The starting design was an 85-residue minibinder that lay with its second and third helices against the target, a DUF3846 domain-containing protein from Oscillospiraceae. All structures and binding effects here were computed from models, not measured.

Target sequence: MKVVIVEPNKPAYATEIGDDYKSIHDAVGGLIEPIYFLKEQGVVMVGNEEAKLLNMEGNRRFPEGIVAGPFIICGDNGEDFCSLTDEQCAKYVDMFSQPHTITQDEVEQDMKIEISFF

Starting binder sequence: MKEKLAQIIDKFIELLQAAKNFEEQKVVVREFAKAYEKLHAENPNDKFLKDQEDAVLREQAKFFKTRNAEAMLKFARELKAKLLQ

Predicted starting complex, target first:
């Protein structure tokens, strides 16, 4: 499936990955978390659910908070993740073309407290 | 492996039912998915763990989207039933 990859300190780029959840998991470096900061219907960000816990670099700043670690942008058809269109790829490559400067202190302040049960 | 995964699923169901809000449910679901990954890493050639991996990841991601704890509980019970066949 066609996705846009957004990595810390790098411009975004479009690429193809496998269309299974393992491929998405590997692209973000762990367990995935859908992130609903984009306004476009049928488009979603997918990040690493443990990015802040694992002390990953700050990636991009949003009004809703900081996203740490790599994330992808893909389609969301309501049931599964799917390809972006070529037009959507171009839009989000442009939108995320400029990396943000985010300190580790800012990432840590954005982190939530969590409880482990296992 | 079978006994270990059954215990992980039982604990997951218990904790998910006891969670008071979505933030607590997220922690429970994360820890279940992590326990599954750890068990798979400890048993890399186990066919059941390999065959069910994508479904576990999918249902974890869907739960974070939909907040549907009942669907996640249904998945967990079905996974245990498949395990014990």
């Amino acid at each position: 499936m066609k996705v846009v990859i957004v990595e810390p300190n790098k411009p975004a780029y479009a690429t193809e990955i496998g269309d299974d959840y393992k491929s998405i998991h590997d692209a973000v470096g762990g367990l995935i978390e859908p992130i609903y900061f984009l306004k476009e219907q049928g488009v979603v960000m997918v990040g690493n659910e443990e990015a802040k816990l694992l002390n990953m670099e700050g990636n991009r700043r949003f009004p809703e908070g900081i996203v740490a670690g790599p994330f992808i942008i893909c389609g969301d058809n309501g049931e599964d993740f799917c390809s972006l269109t070529d037009e959507q790829c171009a839009k989000y490559v442009d939108m995320f073309s400029q990396p943000h400067t985010i300190t580790q202190d800012e990432v840590e302040q954005d982190m939530k407290i969590e409880i482990s049960f296992f | 492996m079978k006994e270990k995964l059954a215990q992980i699923i039982d604990k997951f169901i218990e904790l998910l039912q006891a969670a008071k809000n979505f933030e607590e449910q997220k922690v429970v679901v994360r820890e279940f998915a992590k326990a599954y990954e750890k068990l798979h890493a400890e048993n890399p050639n186990d066919k059941f763990l390999k065959d069910q991996e994508d479904a576990v990841l999918r249902e974890q991601a869907k739960f974070f989207k939909t907040r549907n704890a009942e669907a996640m509980l249904k998945f967990a019970r079905e996974l245990k039933a498949k395990l014990l066949q």

On the binder's second helix, Lys26, Arg30 and Lys34 formed salt bridges with the target's Glu33, Glu49 and Glu50, respectively. On its third, Leu57, Ala61 and Phe64 covered a stretch running from the target's Tyr21 to Ile32 and Pro34, while Lys65 reached the target's Asp76.

The first mutant was E31M+F32M, and computed binding went down. Neither binder residue had touched the target consistently, and the mutant could not be placed with confidence, so the contacts offered no explanation.

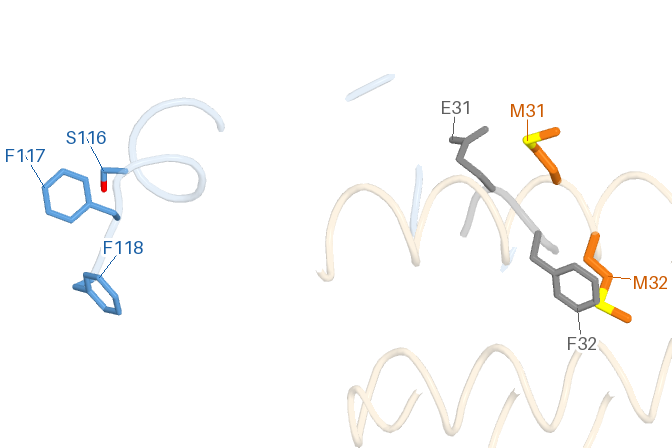
E31M+F32M near the target's Ser116, Phe117 and Phe118, with old side chains in gray, new ones in orange and target residues in blue. The close-ups each come from a single predicted structure, whose polar contacts are dashed; the discussion ignores those that don't recur across predictions.

With R58M+Q60Y+K62R, computed binding fell sharply. The binder's Arg58 had rested against the target's Tyr21, and its Gln60 had hydrogen-bonded to the backbone of Ile32; Lys62 only grazed the surface. A bulky tyrosine may have been unable to keep that bond, though no reliable pose emerged to show it.

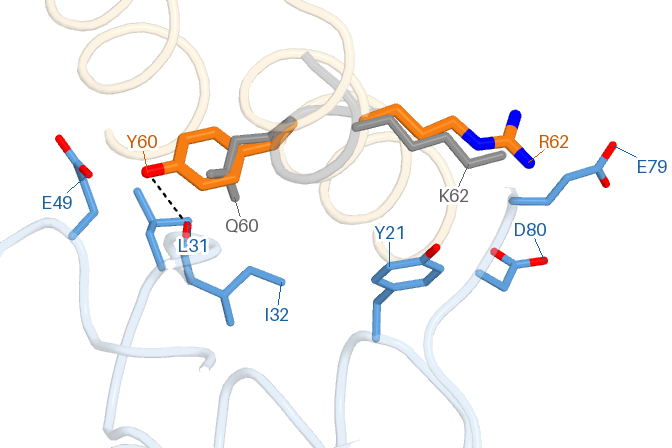
Q60Y and K62R with the target's Tyr21, Leu31, Ile32, Glu49, Glu79 and Asp80.

R30M+A33W lowered computed binding. Methionine could not reproduce Arg30's salt bridge to the target's Glu49, and tryptophan needed far more room than Ala33 had occupied against the target's Leu31. Either could have mattered, and the mutant's placement was uncertain.

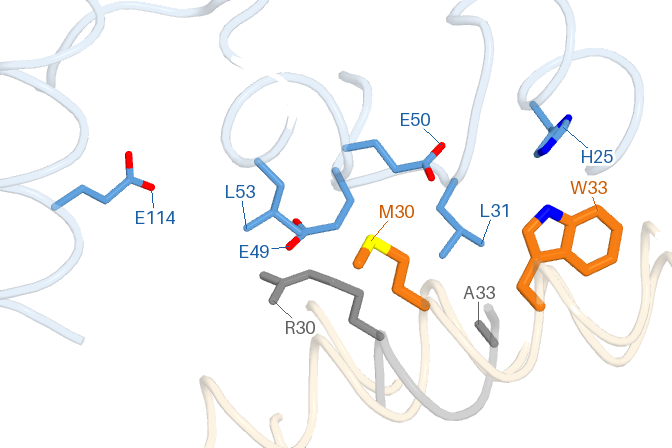
R30M+A33W among target residues including Leu31, Glu49 and Glu50.

For E37L+K65L, computed binding went down, again without a dependable pose. Binder Glu37 had hydrogen-bonded to target His25, while Lys65 had engaged the target's Asp76 and the backbone of Gly78. Leucine side chains can make none of these polar interactions.

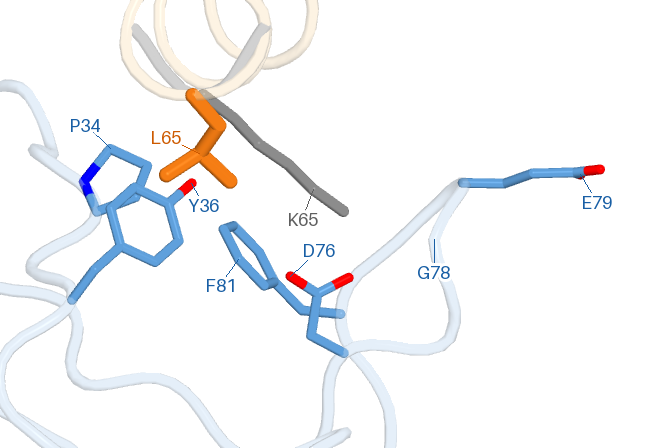
K65L, laid onto the earlier design's pose, near the target's Pro34, Tyr36, Asp76 and Gly78.

R30M on its own reduced computed binding. Although the new pose was unclear, this mutant isolated the position. Methionine is long and flexible like arginine but uncharged, which suggested that the charge was useful beside the target's Glu49 and Glu50.

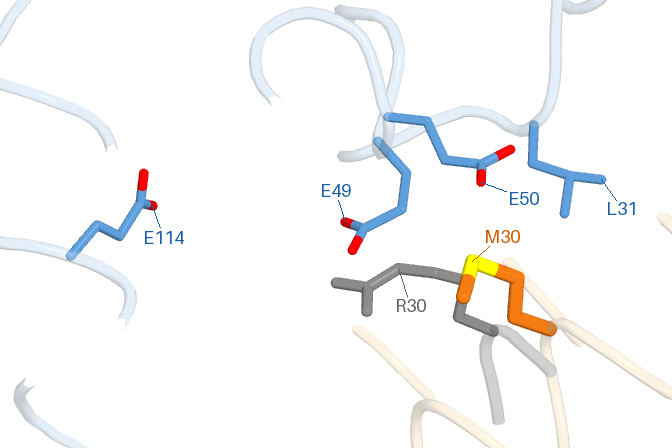
R30M with the target's Leu31, Glu49, Glu50 and Glu114.

Next came R58E+K65E, and computed binding dropped steeply. Both substitutions turned positive side chains negative, including the partner of the target's Asp76. Repulsion from that acidic loop was a plausible cause, but there was no trustworthy model to check it against.

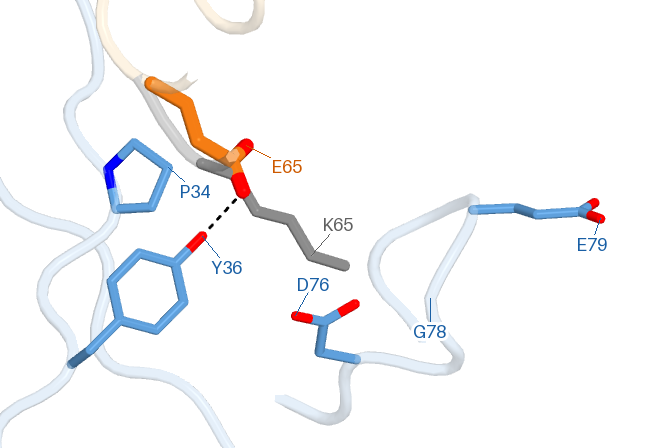
K65E near the target's Asp76, Gly78 and Glu79.

Computed binding declined with E53Q+K62E+K65F. The binder lost a negative charge beside the target's Lys22, gained one near Glu79 and Asp80, and gave up the lysine that paired with Asp76. All looked electrostatically unfavorable, although the uncertain pose left their roles unresolved.

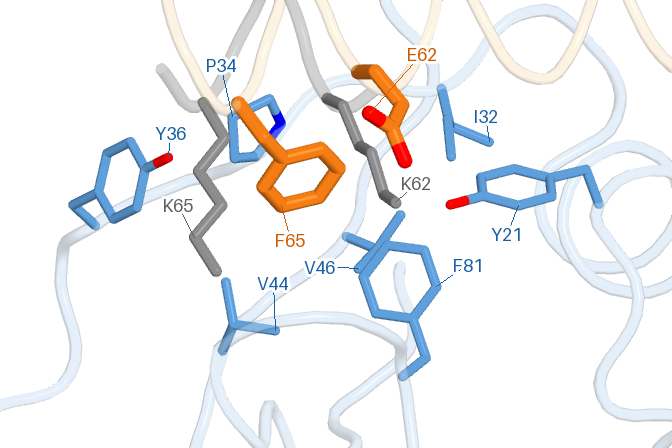
K65F and K62E with target residues including Tyr21, Pro34, Tyr36 and Phe81.

R30L+R58M+K65M sent computed binding far down and gave no convincing pose. Hydrophobic side chains replaced positive ones on both helices, removing the binder's means of pairing with the target's Glu49 and Asp76. Nonpolar packing was apparently a poor substitute on such an acidic surface.

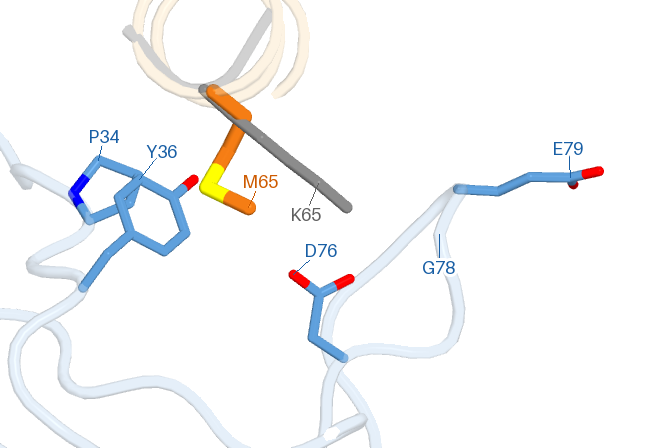
K65M, overlaid on the earlier design's pose, near the target's Asp76, Gly78 and Glu79.

V28I+E31I+E37W brought a large fall in computed binding. Of these binder positions, only Glu37 had held a steady contact, its hydrogen bond to target His25. Tryptophan may have disrupted that site, but without a confident placement the other substitutions could not be ruled out.

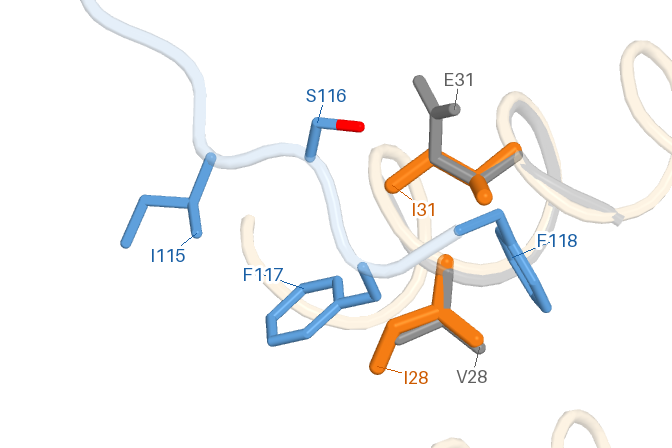
E31I and V28I, superimposed on the earlier design's pose, near target residues Ile115 to Phe118.

With F64L, computed binding went up substantially. Leucine touched the same target residues as phenylalanine had: Glu33, Pro34 and Glu49. The gains appeared elsewhere, as binder Gln60 formed a hydrogen bond to Glu49, Lys26 settled against that same glutamate, and Glu37 against target His25. The smaller side chain probably let the helices seat more closely. This mutant replaced the start as the best design so far.

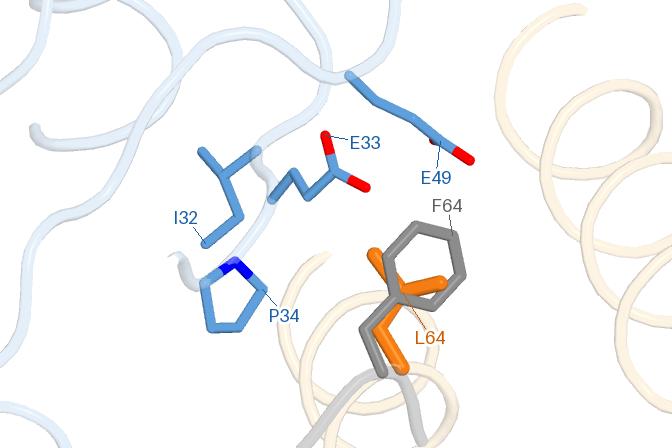
F64L with the target's Ile32, Glu33, Pro34 and Glu49.

Adding R30Q+E37R to it cut computed binding heavily. Glutamine lacked the charge to pair with the target's Glu49, and arginine replaced the hydrogen-bond acceptor facing the target's His25 with a donor. The resulting pose was too uncertain to interpret further.

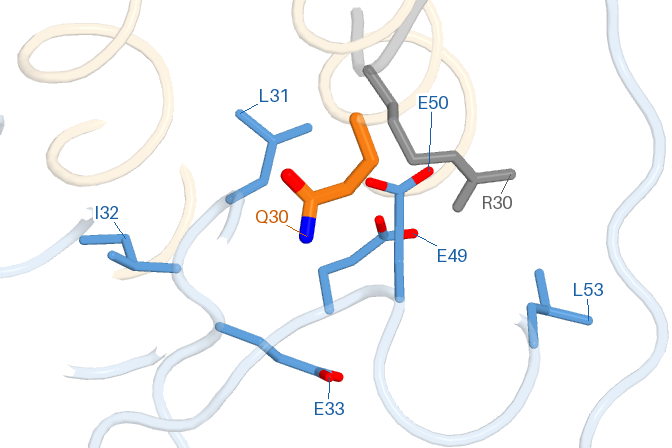
R30Q among target residues including Glu33, Glu49 and Glu50.

K26R+K34H raised computed binding. Where Lys26 had formed a salt bridge to the target's Glu33, arginine's broader charged group also bridged to Glu49. His34 stayed against the target's Leu31 and Glu50, trading the lysine's salt bridge for a hydrogen bond. Elsewhere, binder Glu23 met target Phe118, while Glu37 lost its packing against His25. Neither substitution was tested alone, and both were carried forward in the best design so far.

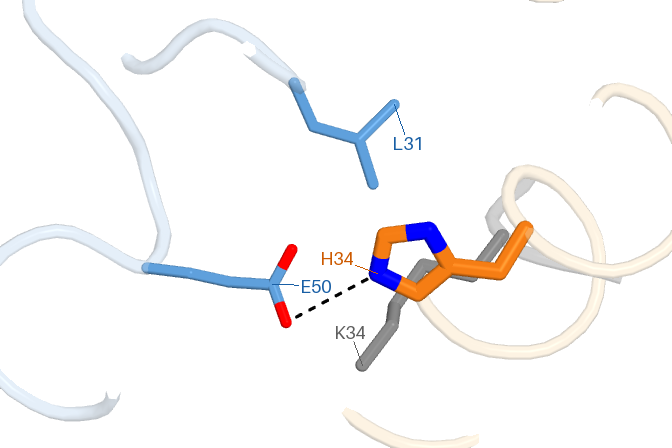
K34H beside the target's Leu31 and Glu50.

A61M left computed binding essentially unchanged. Alanine had touched the target's Ile32, whereas methionine also reached Tyr21, Pro34 and Phe81, and binder Arg58 gained a salt bridge to target Asp80. There was evidently room for a longer side chain, but the contacts did not explain why filling it brought no benefit. The substitution was set aside.

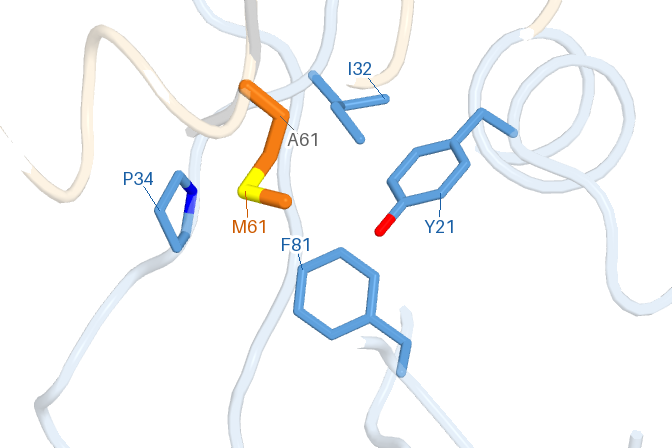
A61M among the target's Tyr21, Ile32, Pro34 and Phe81.

Computed binding went down sharply with R26K+L57Q+R58E. Besides undoing the arginine at binder position 26, this made Leu57 polar where it had lain against the target's Tyr21, Lys22 and His25, and reversed Arg58's charge near target Asp80. No clear pose emerged to distinguish these possible costs.

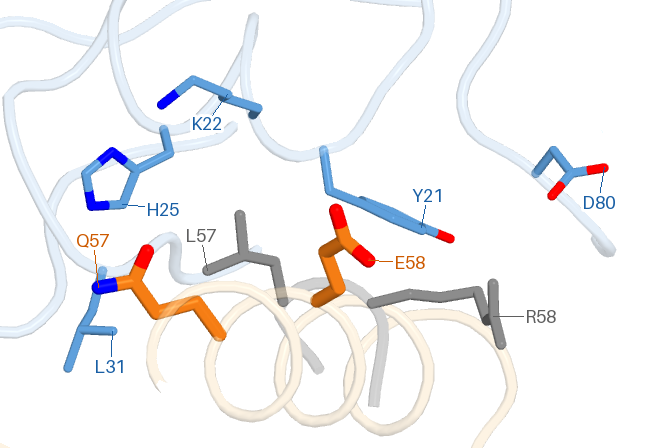
L57Q and R58E with the target's Tyr21, Lys22, His25, Leu31 and Asp80.

R30K+E37S+R58K produced a steep decline in computed binding. Lys30 paired with the target's Glu50 instead of Glu49, and the short Ser37 no longer reached His25. Lys58 gained salt bridges to the target's Glu79 and Asp80, while binder Glu23 lost touch with Phe118. Keeping the positive charges was not enough, suggesting that reach and choice of partner also mattered.

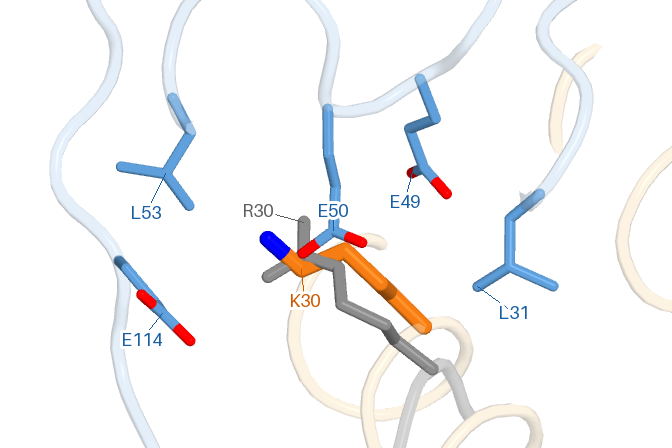
R30K near the target's Leu31, Glu49 and Glu50.

With E37H+E53Y+D54P, computed binding fell a long way, and the binder's position became uncertain. Glu37 had bonded to the target's His25, Glu53 had formed a salt bridge with Lys22, and Asp54 had hydrogen-bonded to the backbone of Tyr21 and Lys22. Proline could not make those backbone bonds and may also have distorted the binder's helix.

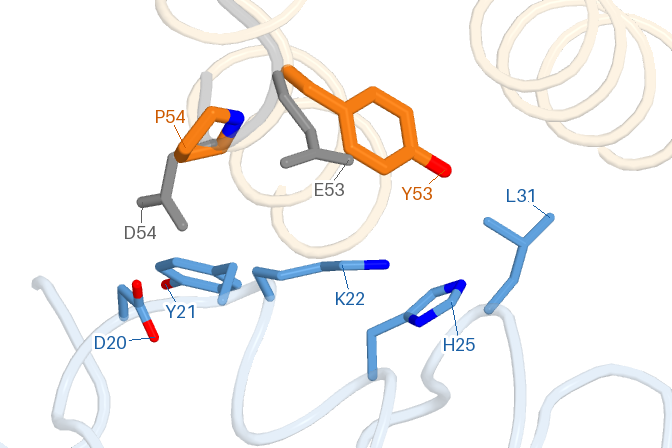
D54P and E53Y, laid onto the earlier design's pose, near the target's Asp20, Tyr21, Lys22 and His25.

R30Q+D54E drove computed binding far down. Glu54 kept the aspartate's backbone hydrogen bonds, as well as its like-charge approach to the target's Asp20. Gln30 still touched the target's Glu49 and Glu50 but made no salt bridge. Binder Arg26 also lost its bridge to Glu33, and Glu23 its contact with Phe118. The weakened charge network was the more visible explanation, though the longer Glu54 may have contributed.

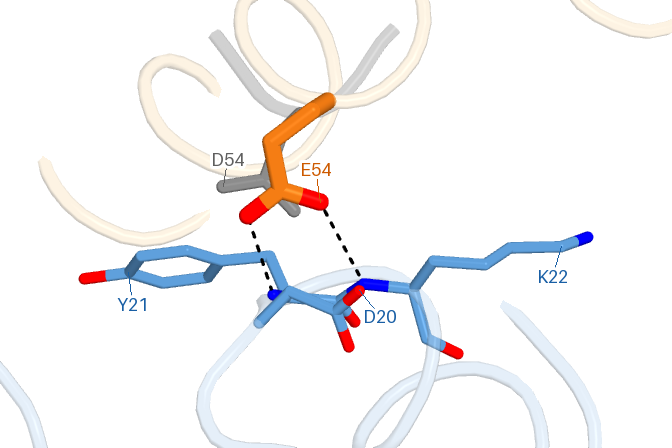
D54E beside the target's Asp20, Tyr21 and Lys22.

L15S+A61M+L64H moved computed binding up. Like the leucine before it, Ser15 made no steady target contact, while Met61 again spread across the target's Tyr21, Ile32, Pro34 and Phe81. His64 preserved leucine's packing and added hydrogen bonds to the target's Glu49 and the backbone of Ile32. Binder Arg30 and Arg58 gained salt bridges to Glu50 and Asp80, respectively, while Arg26 lost its own. Since A61M alone had been neutral, histidine's polar contacts were a plausible source of the gain, but no mutant isolated them. All three substitutions were kept.

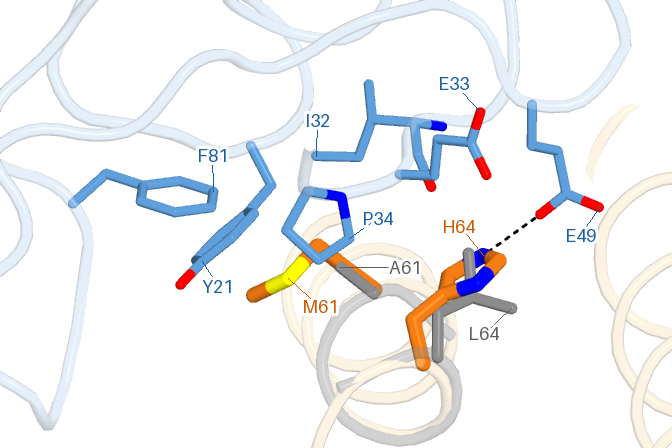
L64H and A61M with the target's Tyr21, Ile32, Glu33, Pro34, Glu49 and Phe81.

That mutant was the best overall. It differed from the start by L15S+K26R+K34H+A61M+F64H, with a confidently modelled interface and far stronger predicted binding.

Final binder sequence: MKEKLAQIIDKFIESLQAAKNFEEQRVVVREFAHAYEKLHAENPNDKFLKDQEDAVLREQMKFHKTRNAEAMLKFARELKAKLLQ

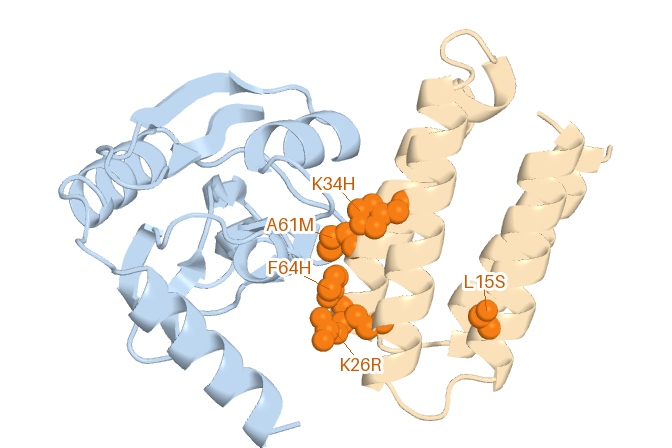
The final complex, with the target in pale blue, the binder in pale orange and side chains that differ from the start as orange spheres.

Against this target, the predictions favor a compact packing surface bordered by well-placed charges. The clearest evidence concerns binder positions 64 and 30. At 64, they favor something smaller than phenylalanine over the target's Glu33, Pro34 and Glu49: leucine, or histidine with its added hydrogen bonds. At 30, they favor arginine facing Glu49 and Glu50, since every mutant replacing it fared worse, even one with lysine.

The other preferences rest mostly on combined substitutions. They point to a hydrophobic Leu57 against the target's Tyr21, a small residue at 33 against Leu31, and either alanine or methionine at 61. Asp54 and Gln60 supply hydrogen bonds to the target's backbone, Glu37 to His25, and His34 to Glu50. Arg58 and Lys65 complement the acidic loop from Asp76 to Asp80. Arg26 arrived with an improvement, but its salt bridges did not persist. The changes to avoid, by these predictions, are replacing the polar anchors with hydrophobic bulk, pointing negative charges at the acidic loop, and putting proline in the third helix.